The target is the bacterial cell division ATP-binding protein FtsE.

Target sequence: MIRLFQVQKAYPGCEAALSDVSLEAGEGEFVILWGPSGAGKSTLLHLLLGAERPTQGQVWVGDRNLARISRAEMARHRRRIGVVFQDFRLLFGRSVLDNVSLALVIRGTSRRAAREEAVRWLEELGLGERLDERVERLSGGERQRVAIARALAGSPPILLADEPTSQLDAHWARKAMELFSDQTGRGAVVVLATHDPRFLQDLRHRLVRIDGGRVAEEVAG

Starting nanobody, numbered sequentially along the chain: QVQLQESGGGLVQPGGSLRLSCAASGSISSSIAVGWYRQAPGKQREPVAISISESRTNYAEPVKGRFTISRDNAQNKVYLQMNSLKPEDTAVYYCWLIDFVRSSLSWGQGTQVTVSS

Computed backbone of the complex, before any changes:
Amino acid sequence: MIRLFQVQKAYPGCEAALSDVSLEAGEGEFVILWGPSGAGKSTLLHLLLGAERPTQGQVWVGDRNLARISRAEMARHRRRIGVVFQDFRLLFGRSVLDNVSLALVIRGTSRRAAREEAVRWLEELGLGERLDERVERLSGGERQRVAIARALAGSPPILLADEPTSQLDAHWARKAMELFSDQTGRGAVVVLATHDPRFLQDLRHRLVRIDGGRVAEEVAG
Amino acid sequence: QVQLQESGGGLVQPGGSLRLSCAASGSISSSIAVGWYRQAPGKQREPVAISISESRTNYAEPVKGRFTISRDNAQNKVYLQMNSLKPEDTAVYYCWLIDFVRSSLSWGQGTQVTVSS
Repeated sequence: MIRLFQVQKAYPGCEAALSDVSLEAGEGEFVILWGPSGAGKSTLLHLLLGAERPTQGQVWVGDRNLARISRAEMARHRRRIGVVFQDFRLLFGRSVLDNVSLALVIRGTSRRAAREEAVRWLEELGLGERLDERVERLSGGERQRVAIARALAGSPPILLADEPTSQLDAHWARKAMELFSDQTGRGAVVVLATHDPRFLQDLRHRLVRIDGGRVAEEVAG
Repeated sequence: QVQLQESGGGLVQPGGSLRLSCAASGSISSSIAVGWYRQAPGKQREPVAISISESRTNYAEPVKGRFTISRDNAQNKVYLQMNSLKPEDTAVYYCWLIDFVRSSLSWGQGTQVTVSS
């Protein structure tokens, strides 16, 4: 379970990016964060990742307050998370296959098993014939599909995604949303920021509108 | 902001049919998802049906096969045809609209549907 309790996040020189945000999501829940650009969706995801600390309030994952865990526990927390960054953060100078398999190796998977699993995810995302290509030579949509494969690899119990379908055509956007949704069937928690209306294809998604750094509206799935 | 107005609710016997209508004050385009939610007494508002911008529809399991959503973009209207109505379908039905370009959500005021003998 992930939980935010009355969270505020402020940056120097800016109004608070989040104000009084409370949100809970349990195992098997798919939460869609939507709302205007700059409304605080990415900040909320960074807090859940533990990449930033709240200015006020608390962020909990399972029974652990992220403010009170050790560095080793934080590293373990992050290894339980599959992440799609808005800017992808792919390892340039590395192949498509390396970008996905190295994420698994870092989590302790053997090189052979990591490679095999990475190939399966990349094939699901239509990149089975591009495995040895360097990621900087890919289109934006292809890079986004590599980032999705990397996030899904290892079937992490928590998936955080920031605009994961923004550069995908209708076919791949639908496929990506199905793959994320499949993980909730295995008990994963998915928190996904998007303005793509195609997420509405599955009425089980919970909708949370973020506006002005606040939860403006919630619609049950 | 688009304003929404529902009509067509009422009292109907089990097994009966109703057609709900929702008039939108603005254009319904491909960037607009429209649908229906309902709220029974003492319960949370729940989804019923949606028509997304790709002319795709989806339905909540309890109403699948019995309810049909449709849209008339020329008249800026959304419809919900409800067949084989059951007492469990008794609720206030809300039309809603999501505009993903403007990042906005609009709700209608609701129309009461009562299924009782």

All structures and effects described here are computed predictions of the binding interface, not measurements.

## Mutant 1: A33T

Binder A33, in CDR1, only grazes target L200. Variant A33T, scored against the target, shows a predicted loss in affinity. The model cannot place it with confidence, but a hydroxyl may be unwelcome beside the nonpolar leucine. The starting design remains the incumbent.

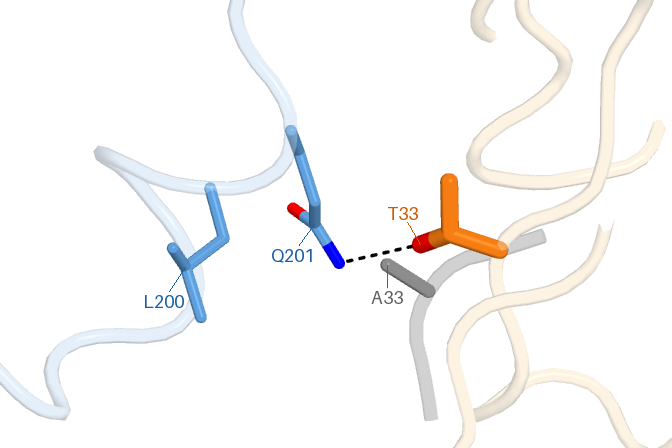
A33T beside target L200 and Q201, with the old side chain gray, the new one orange and target residues blue. The close-ups each come from a single predicted structure, whose polar contacts are dashed; the text goes by what most predictions agree on, which may be fewer bonds.

## Mutant 2: I50Y

Binder I50, in CDR2, rests against target L200 and L203. After I50Y, the predicted affinity is much lower, and the incumbent stays. No reliable pose emerges. A large, polar-tipped ring probably fits poorly where isoleucine meets these leucines.

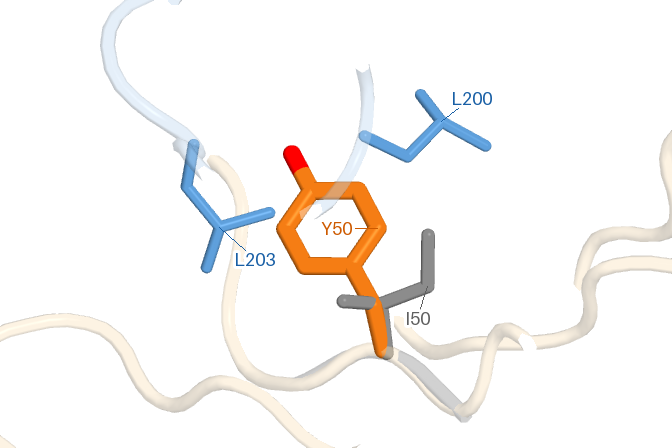
I50Y, laid onto the earlier design's pose, with target L200 and L203.

## Mutant 3: I50L/I52R/Y59K/L105N

In the binder's CDR2, I50 contacts target L200 and L203, I52 contacts L200 and Q201, and Y59 brushes L203. Binder L105, in CDR3, lies against target W34 and E217. Here predicted binding deteriorates sharply, and the mutant is dropped.

Its placement is uncertain. Bringing charged and polar groups to a largely nonpolar surface could be costly, but no single replacement can be blamed.

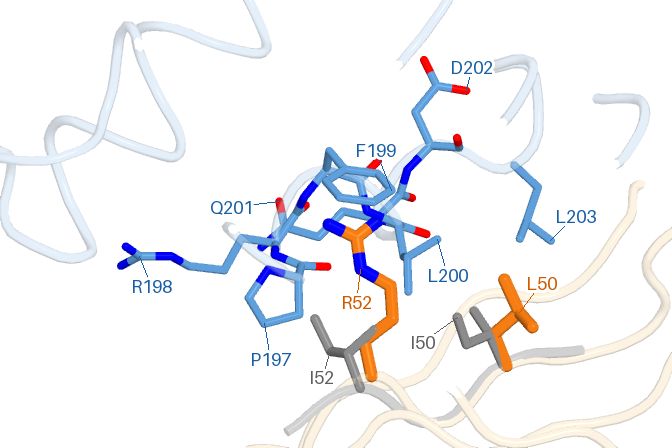
I52R and I50L, laid onto the earlier design's pose, with target P197, L200, Q201 and L203.

## Mutant 4: R56K

Binder R56, in CDR2, sits near the like-charged target R174. In the model, R56K leaves the complex about as stable as before, so the incumbent is kept. K56 also lies near R174, and since lysine is positive too, any repulsion presumably persists.

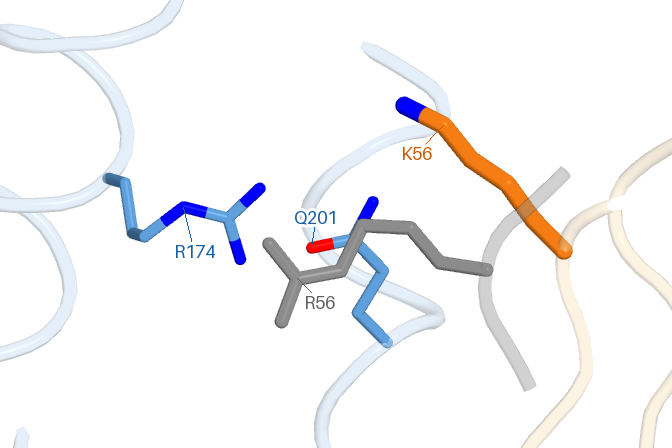
R56K with target R174 and Q201.

## Mutant 5: A33V/I52V/E54P

Binder A33 has only a light contact with target L200, while I52 leans on target L200 and Q201. Binder E54, in CDR2, has no lasting target contact. This variant shows a predicted gain in affinity and becomes the incumbent.

V33 now packs against L200, and V52 against target P197 and Q201. P54 makes no steady contact, but binder T57 gains a backbone hydrogen bond to Q201. Valine is about the size of the threonine in mutant 1 but wholly nonpolar, which may suit L200 better. Proline may also stiffen CDR2, though the credit cannot be divided among the replacements.

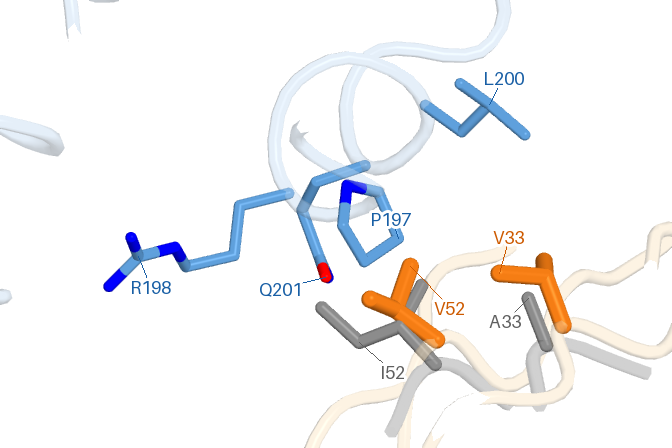
I52V and A33V with target P197, R198, L200 and Q201.

## Mutant 6: R56L

Binder R56 still holds its positive charge close to target R174. After R56L, the predicted affinity is higher, and this mutant takes over as the incumbent.

L56 settles against target Q201, although binder T57 loses its hydrogen bond to that residue. Lysine kept the charge and changed little, so the gain likely comes from removing the repulsion, adding packing, or both.

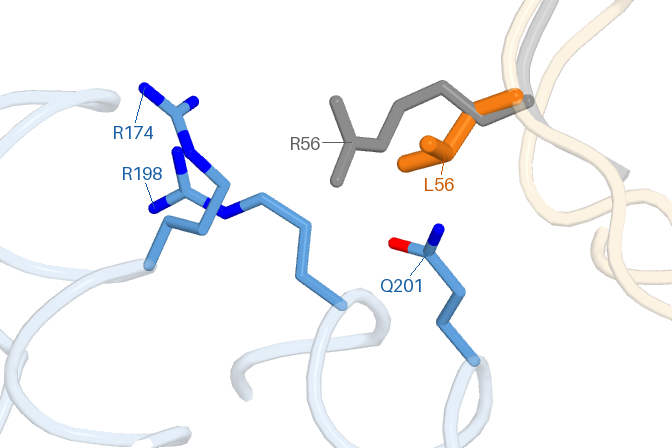
R56L with target R174, R198 and Q201.

## Mutant 7: I50D/S103Y/S104I

Binder I50 covers target L200 and L203. In CDR3, S103 lies against the target's G35–P36 loop and makes a backbone hydrogen bond to R209, while S104 skims target W34. Modelled binding deteriorates greatly, and the incumbent stands.

The nanobody adopts a different pose. D50 forms a salt bridge with target R94, and I104 grazes target R89. Y103 packs against target L49 and V83 and hydrogen bonds with I81, R89 and R107. A charge facing the leucines and a ring at the loop may disfavor the original site, and the new contacts do not appear to compensate.

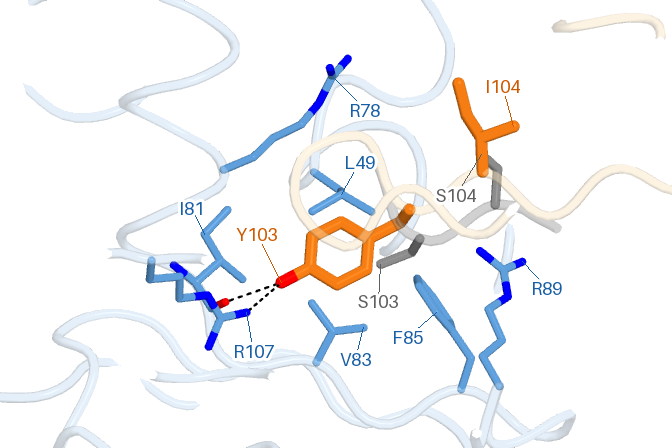
S103Y and S104I, with the old binder laid onto the new pose, near target L49, I81, V83, R89 and R107.

## Mutant 8: L56N/N58Q/S103Y

Binder L56 and N58, in CDR2, both rest on target Q201, and N58 hydrogen bonds to its backbone. Binder S103 meets target G35, P36 and R209. These replacements are predicted to destabilize the complex severely and are not kept.

There is no trustworthy pose to inspect. The longer glutamine might misplace the hydrogen-bonding amide, or tyrosine might crowd the target loop.

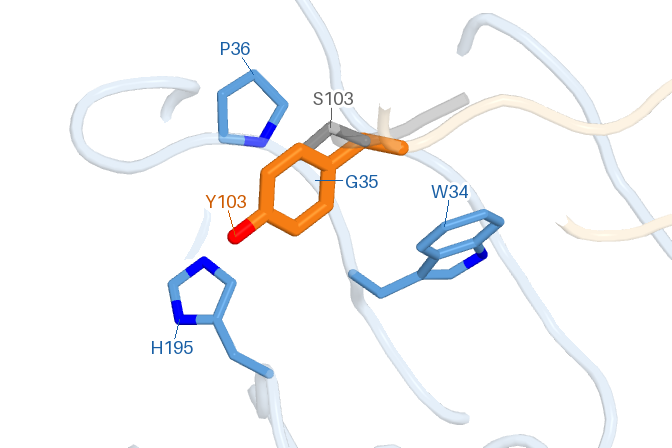
S103Y with target W34, G35, P36 and H195.

## Mutant 9: L56F/F100N/S103L

Binder L56 touches target Q201, and S103 touches target G35, P36 and R209. Binder F100, in CDR3, nestles among target W34, H195, P197 and L200. The variant shows a large predicted loss in affinity, leaving the incumbent in place.

The model finds no convincing arrangement. Small, polar asparagine is unlikely to reproduce the broad packing of phenylalanine, although the added bulk at 56 and 103 could also matter.

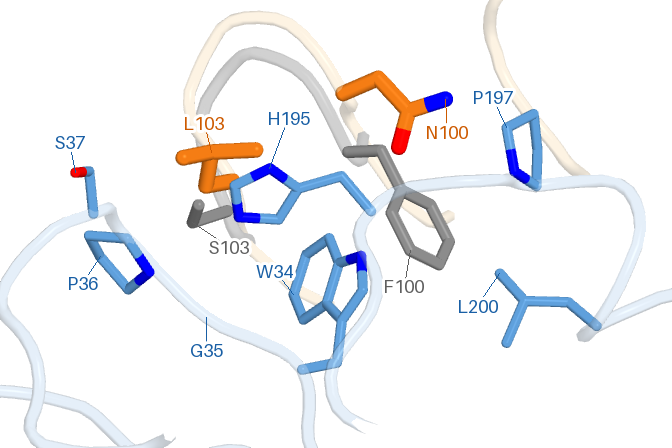
S103L and F100N with target W34, G35, P36, H195, P197 and L200.

## Mutant 10: I50Y/V52L/F100N

Binder I50 sits on target L200 and L203, V52 on the helical residues P197, R198 and Q201, and F100 on W34, H195, P197 and L200. After these replacements, the expected affinity is far lower, and the mutant is set aside.

Its pose is unresolved. I50Y was already very damaging alone, so this says little about V52L or F100N.

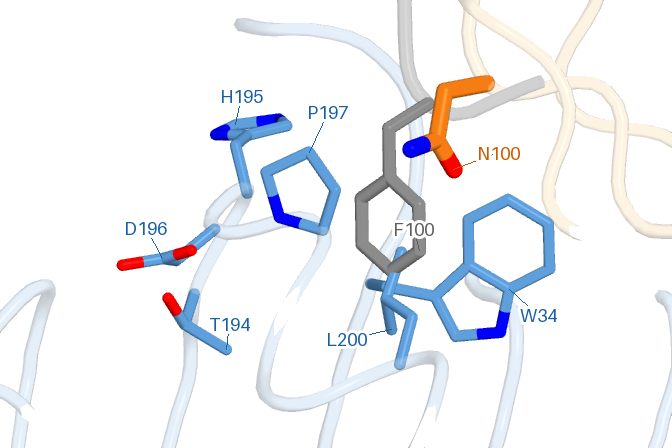
F100N with target W34, H195, P197 and L200.

## Mutant 11: V33F/L56I/T57A/S103N

Binder V33 lightly touches target P197 and L200. Binder L56 packs against target Q201, which T57 only brushes, and S103 contacts target G35, P36 and R209. Predicted binding deteriorates steeply, and the incumbent is unchanged.

No dependable pose is available to explain this. Phenylalanine may be too big for a spot that accepts valine, but the other replacements could contribute.

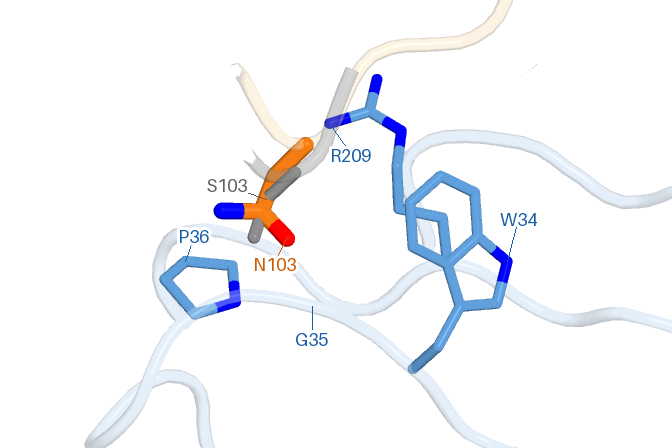
S103N with target W34, G35, P36 and R209.

## Mutant 12: S29T/S53T/S55D/L105S

Binder S29 in CDR1 and S53 and S55 in CDR2 make no persistent target contact. Binder L105 packs against W34 and E217, both on target strands. Together, the replacements stabilize the modelled complex, and all pass into the new incumbent.

T29, T53 and D55 still lack steady contacts. S105 keeps touching W34 and hydrogen bonds to E217. A hydroxyl is a natural partner for a carboxylate, but L105S is not tested alone, and the other replacements may act through loop shape.

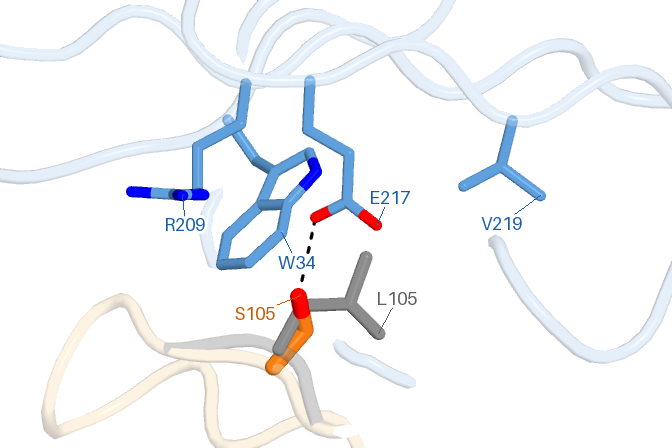
L105S with target W34, R209, E217 and V219.

## Mutant 13: I98M/D99P/S104L

In the binder's CDR3, I98 packs against target W34 and L200, while D99 and S104 just reach W34. This variant shows a heavy predicted loss in affinity and is discarded.

It cannot be positioned reliably. Proline restricts the backbone and removes an amide hydrogen, so one possibility is that it distorts the loop carrying I98 and F100.

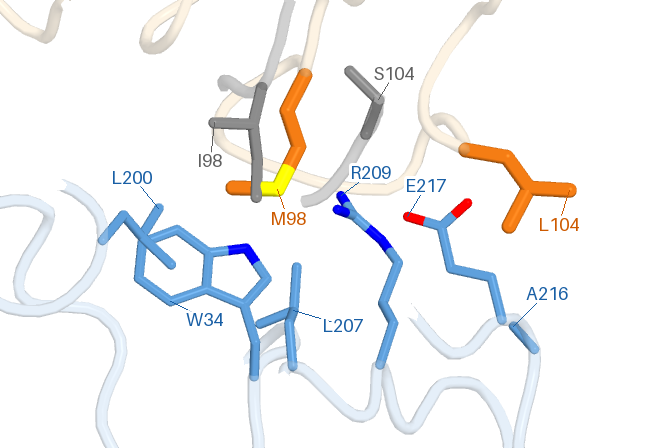
I98M and S104L with target W34, L200, L207 and E217.

## Mutant 14: Y59F/I98V/S105L

Binder Y59 grazes target L203, I98 contacts target W34 and L200, and S105 touches W34 while hydrogen bonding to target E217. After these replacements, the predicted affinity is about the same, and the incumbent is retained.

F59 and V98 keep their predecessors' contacts. L105 packs against W34, but the hydrogen bonds to E217 from position 105 and from binder framework residue W107 are gone. Unless the changes offset one another, those bonds seem dispensable, which cautions against crediting serine alone for mutant 12.

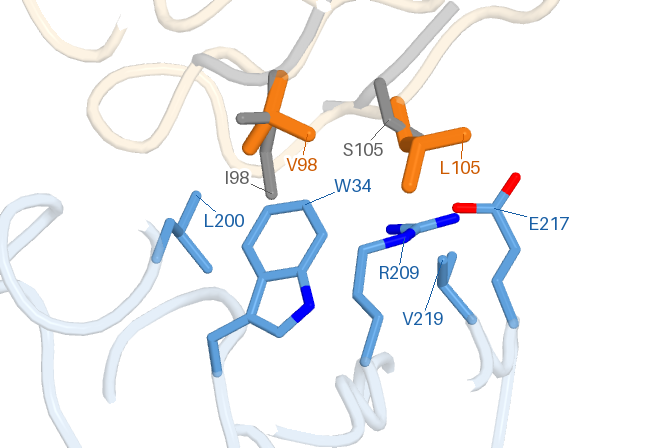
S105L and I98V with target W34, L200 and E217.

## Mutant 15: I50M/V52N/D99E/F100Y

Binder I50 contacts target L200 and L203, and V52 lies along P197, R198, L200 and Q201. Binder D99 skims target W34, while F100 packs against W34, H195 to P197, and L200. Computed binding deteriorates badly, so the incumbent carries on.

The pose is too uncertain to read. Every binder position changed around L200 becomes more polar or more flexible, which may spoil a close nonpolar fit.

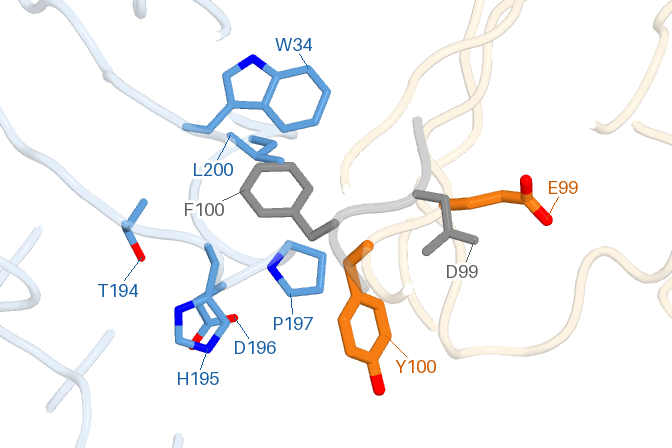
F100Y and D99E with target W34, H195, D196, P197 and L200.

## Mutant 16: D99Y/S103N/S105V

Binder D99 has a marginal contact with target W34, and S103 rests on target G35 and P36. Binder S105 touches W34 and hydrogen bonds to target E217. The replacements strongly destabilize the predicted complex and are not carried forward.

Y99 has no steady contact. N103 keeps P36, loses G35 and makes a backbone hydrogen bond to target R209. V105 packs against W34 and E217 without a hydrogen bond, and binder W96 loses its contact with target L207. CDR3 may have shifted, but these modest changes do not explain so large a loss.

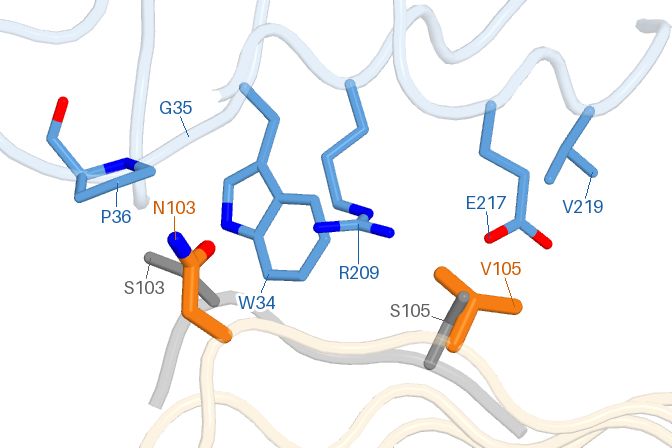
S103N and S105V with target W34, G35, P36, R209 and E217.

## Mutant 17: N58D

Binder N58 packs against target Q201 and hydrogen bonds to its backbone. Variant N58D shows a large predicted loss in affinity, and the incumbent holds.

The model gives no credible pose. Aspartate has nearly the same shape as asparagine but cannot donate a side-chain hydrogen bond, so it probably loses the backbone link while bringing a negative charge near target D202.

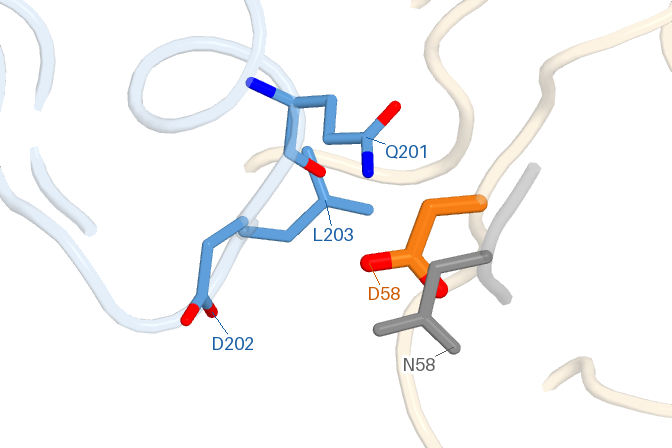
N58D with target Q201, D202 and L203.

## The best design and what FtsE favors

The best design is mutant 12, which differs from the start by S29T/A33V/I52V/S53T/E54P/S55D/R56L/L105S. Its predicted binding is far better than the starting nanobody's, and its interface is modelled with moderate confidence.

Final sequence: QVQLQESGGGLVQPGGSLRLSCAASGSITSSIVVGWYRQAPGKQREPVAISVTPDLTNYAEPVKGRFTISRDNAQNKVYLQMNSLKPEDTAVYYCWLIDFVRSSSSWGQGTQVTVSS

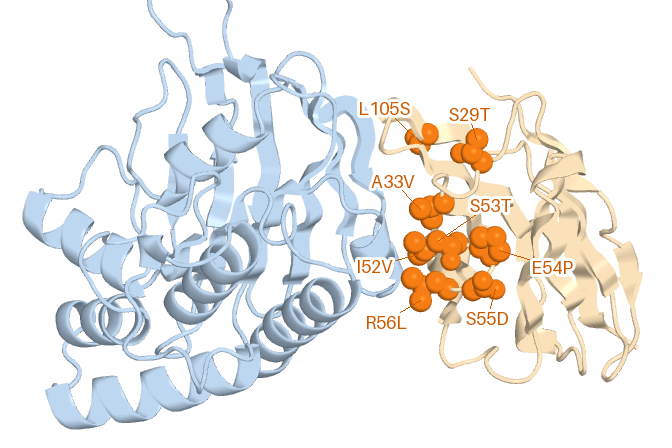
The final complex, with the target pale blue, the binder pale orange and side chains that differ from the start as orange spheres.

The predictions favor a close, mostly nonpolar fit around target L200 and W34. Binder V33, I50, V52, I98 and F100 surround L200, with I98 and F100 also reaching W34. Valine works at 33 and 52, and appears tolerated at 98. Isoleucine at 50 and phenylalanine at 100 are best kept, since every mutant changing either fares much worse, though only I50Y is tested alone.

Beside target Q201, the predictions favor leucine over a positive residue at binder position 56, and asparagine as a likely hydrogen bond donor at 58. Against the target's G35–P36 loop they favor a small serine at 103, although larger residues appear only in combinations. Position 105 accepts serine or leucine. Binder Y37 and W107 on target V219, P47 on L203 and G221, and W96 on L207 complete the interface and are never varied.

The changes to avoid, by these predictions, are polar, charged or bulky residues in the aliphatic cluster around L200, a positive charge near target R174, and aspartate at binder position 58.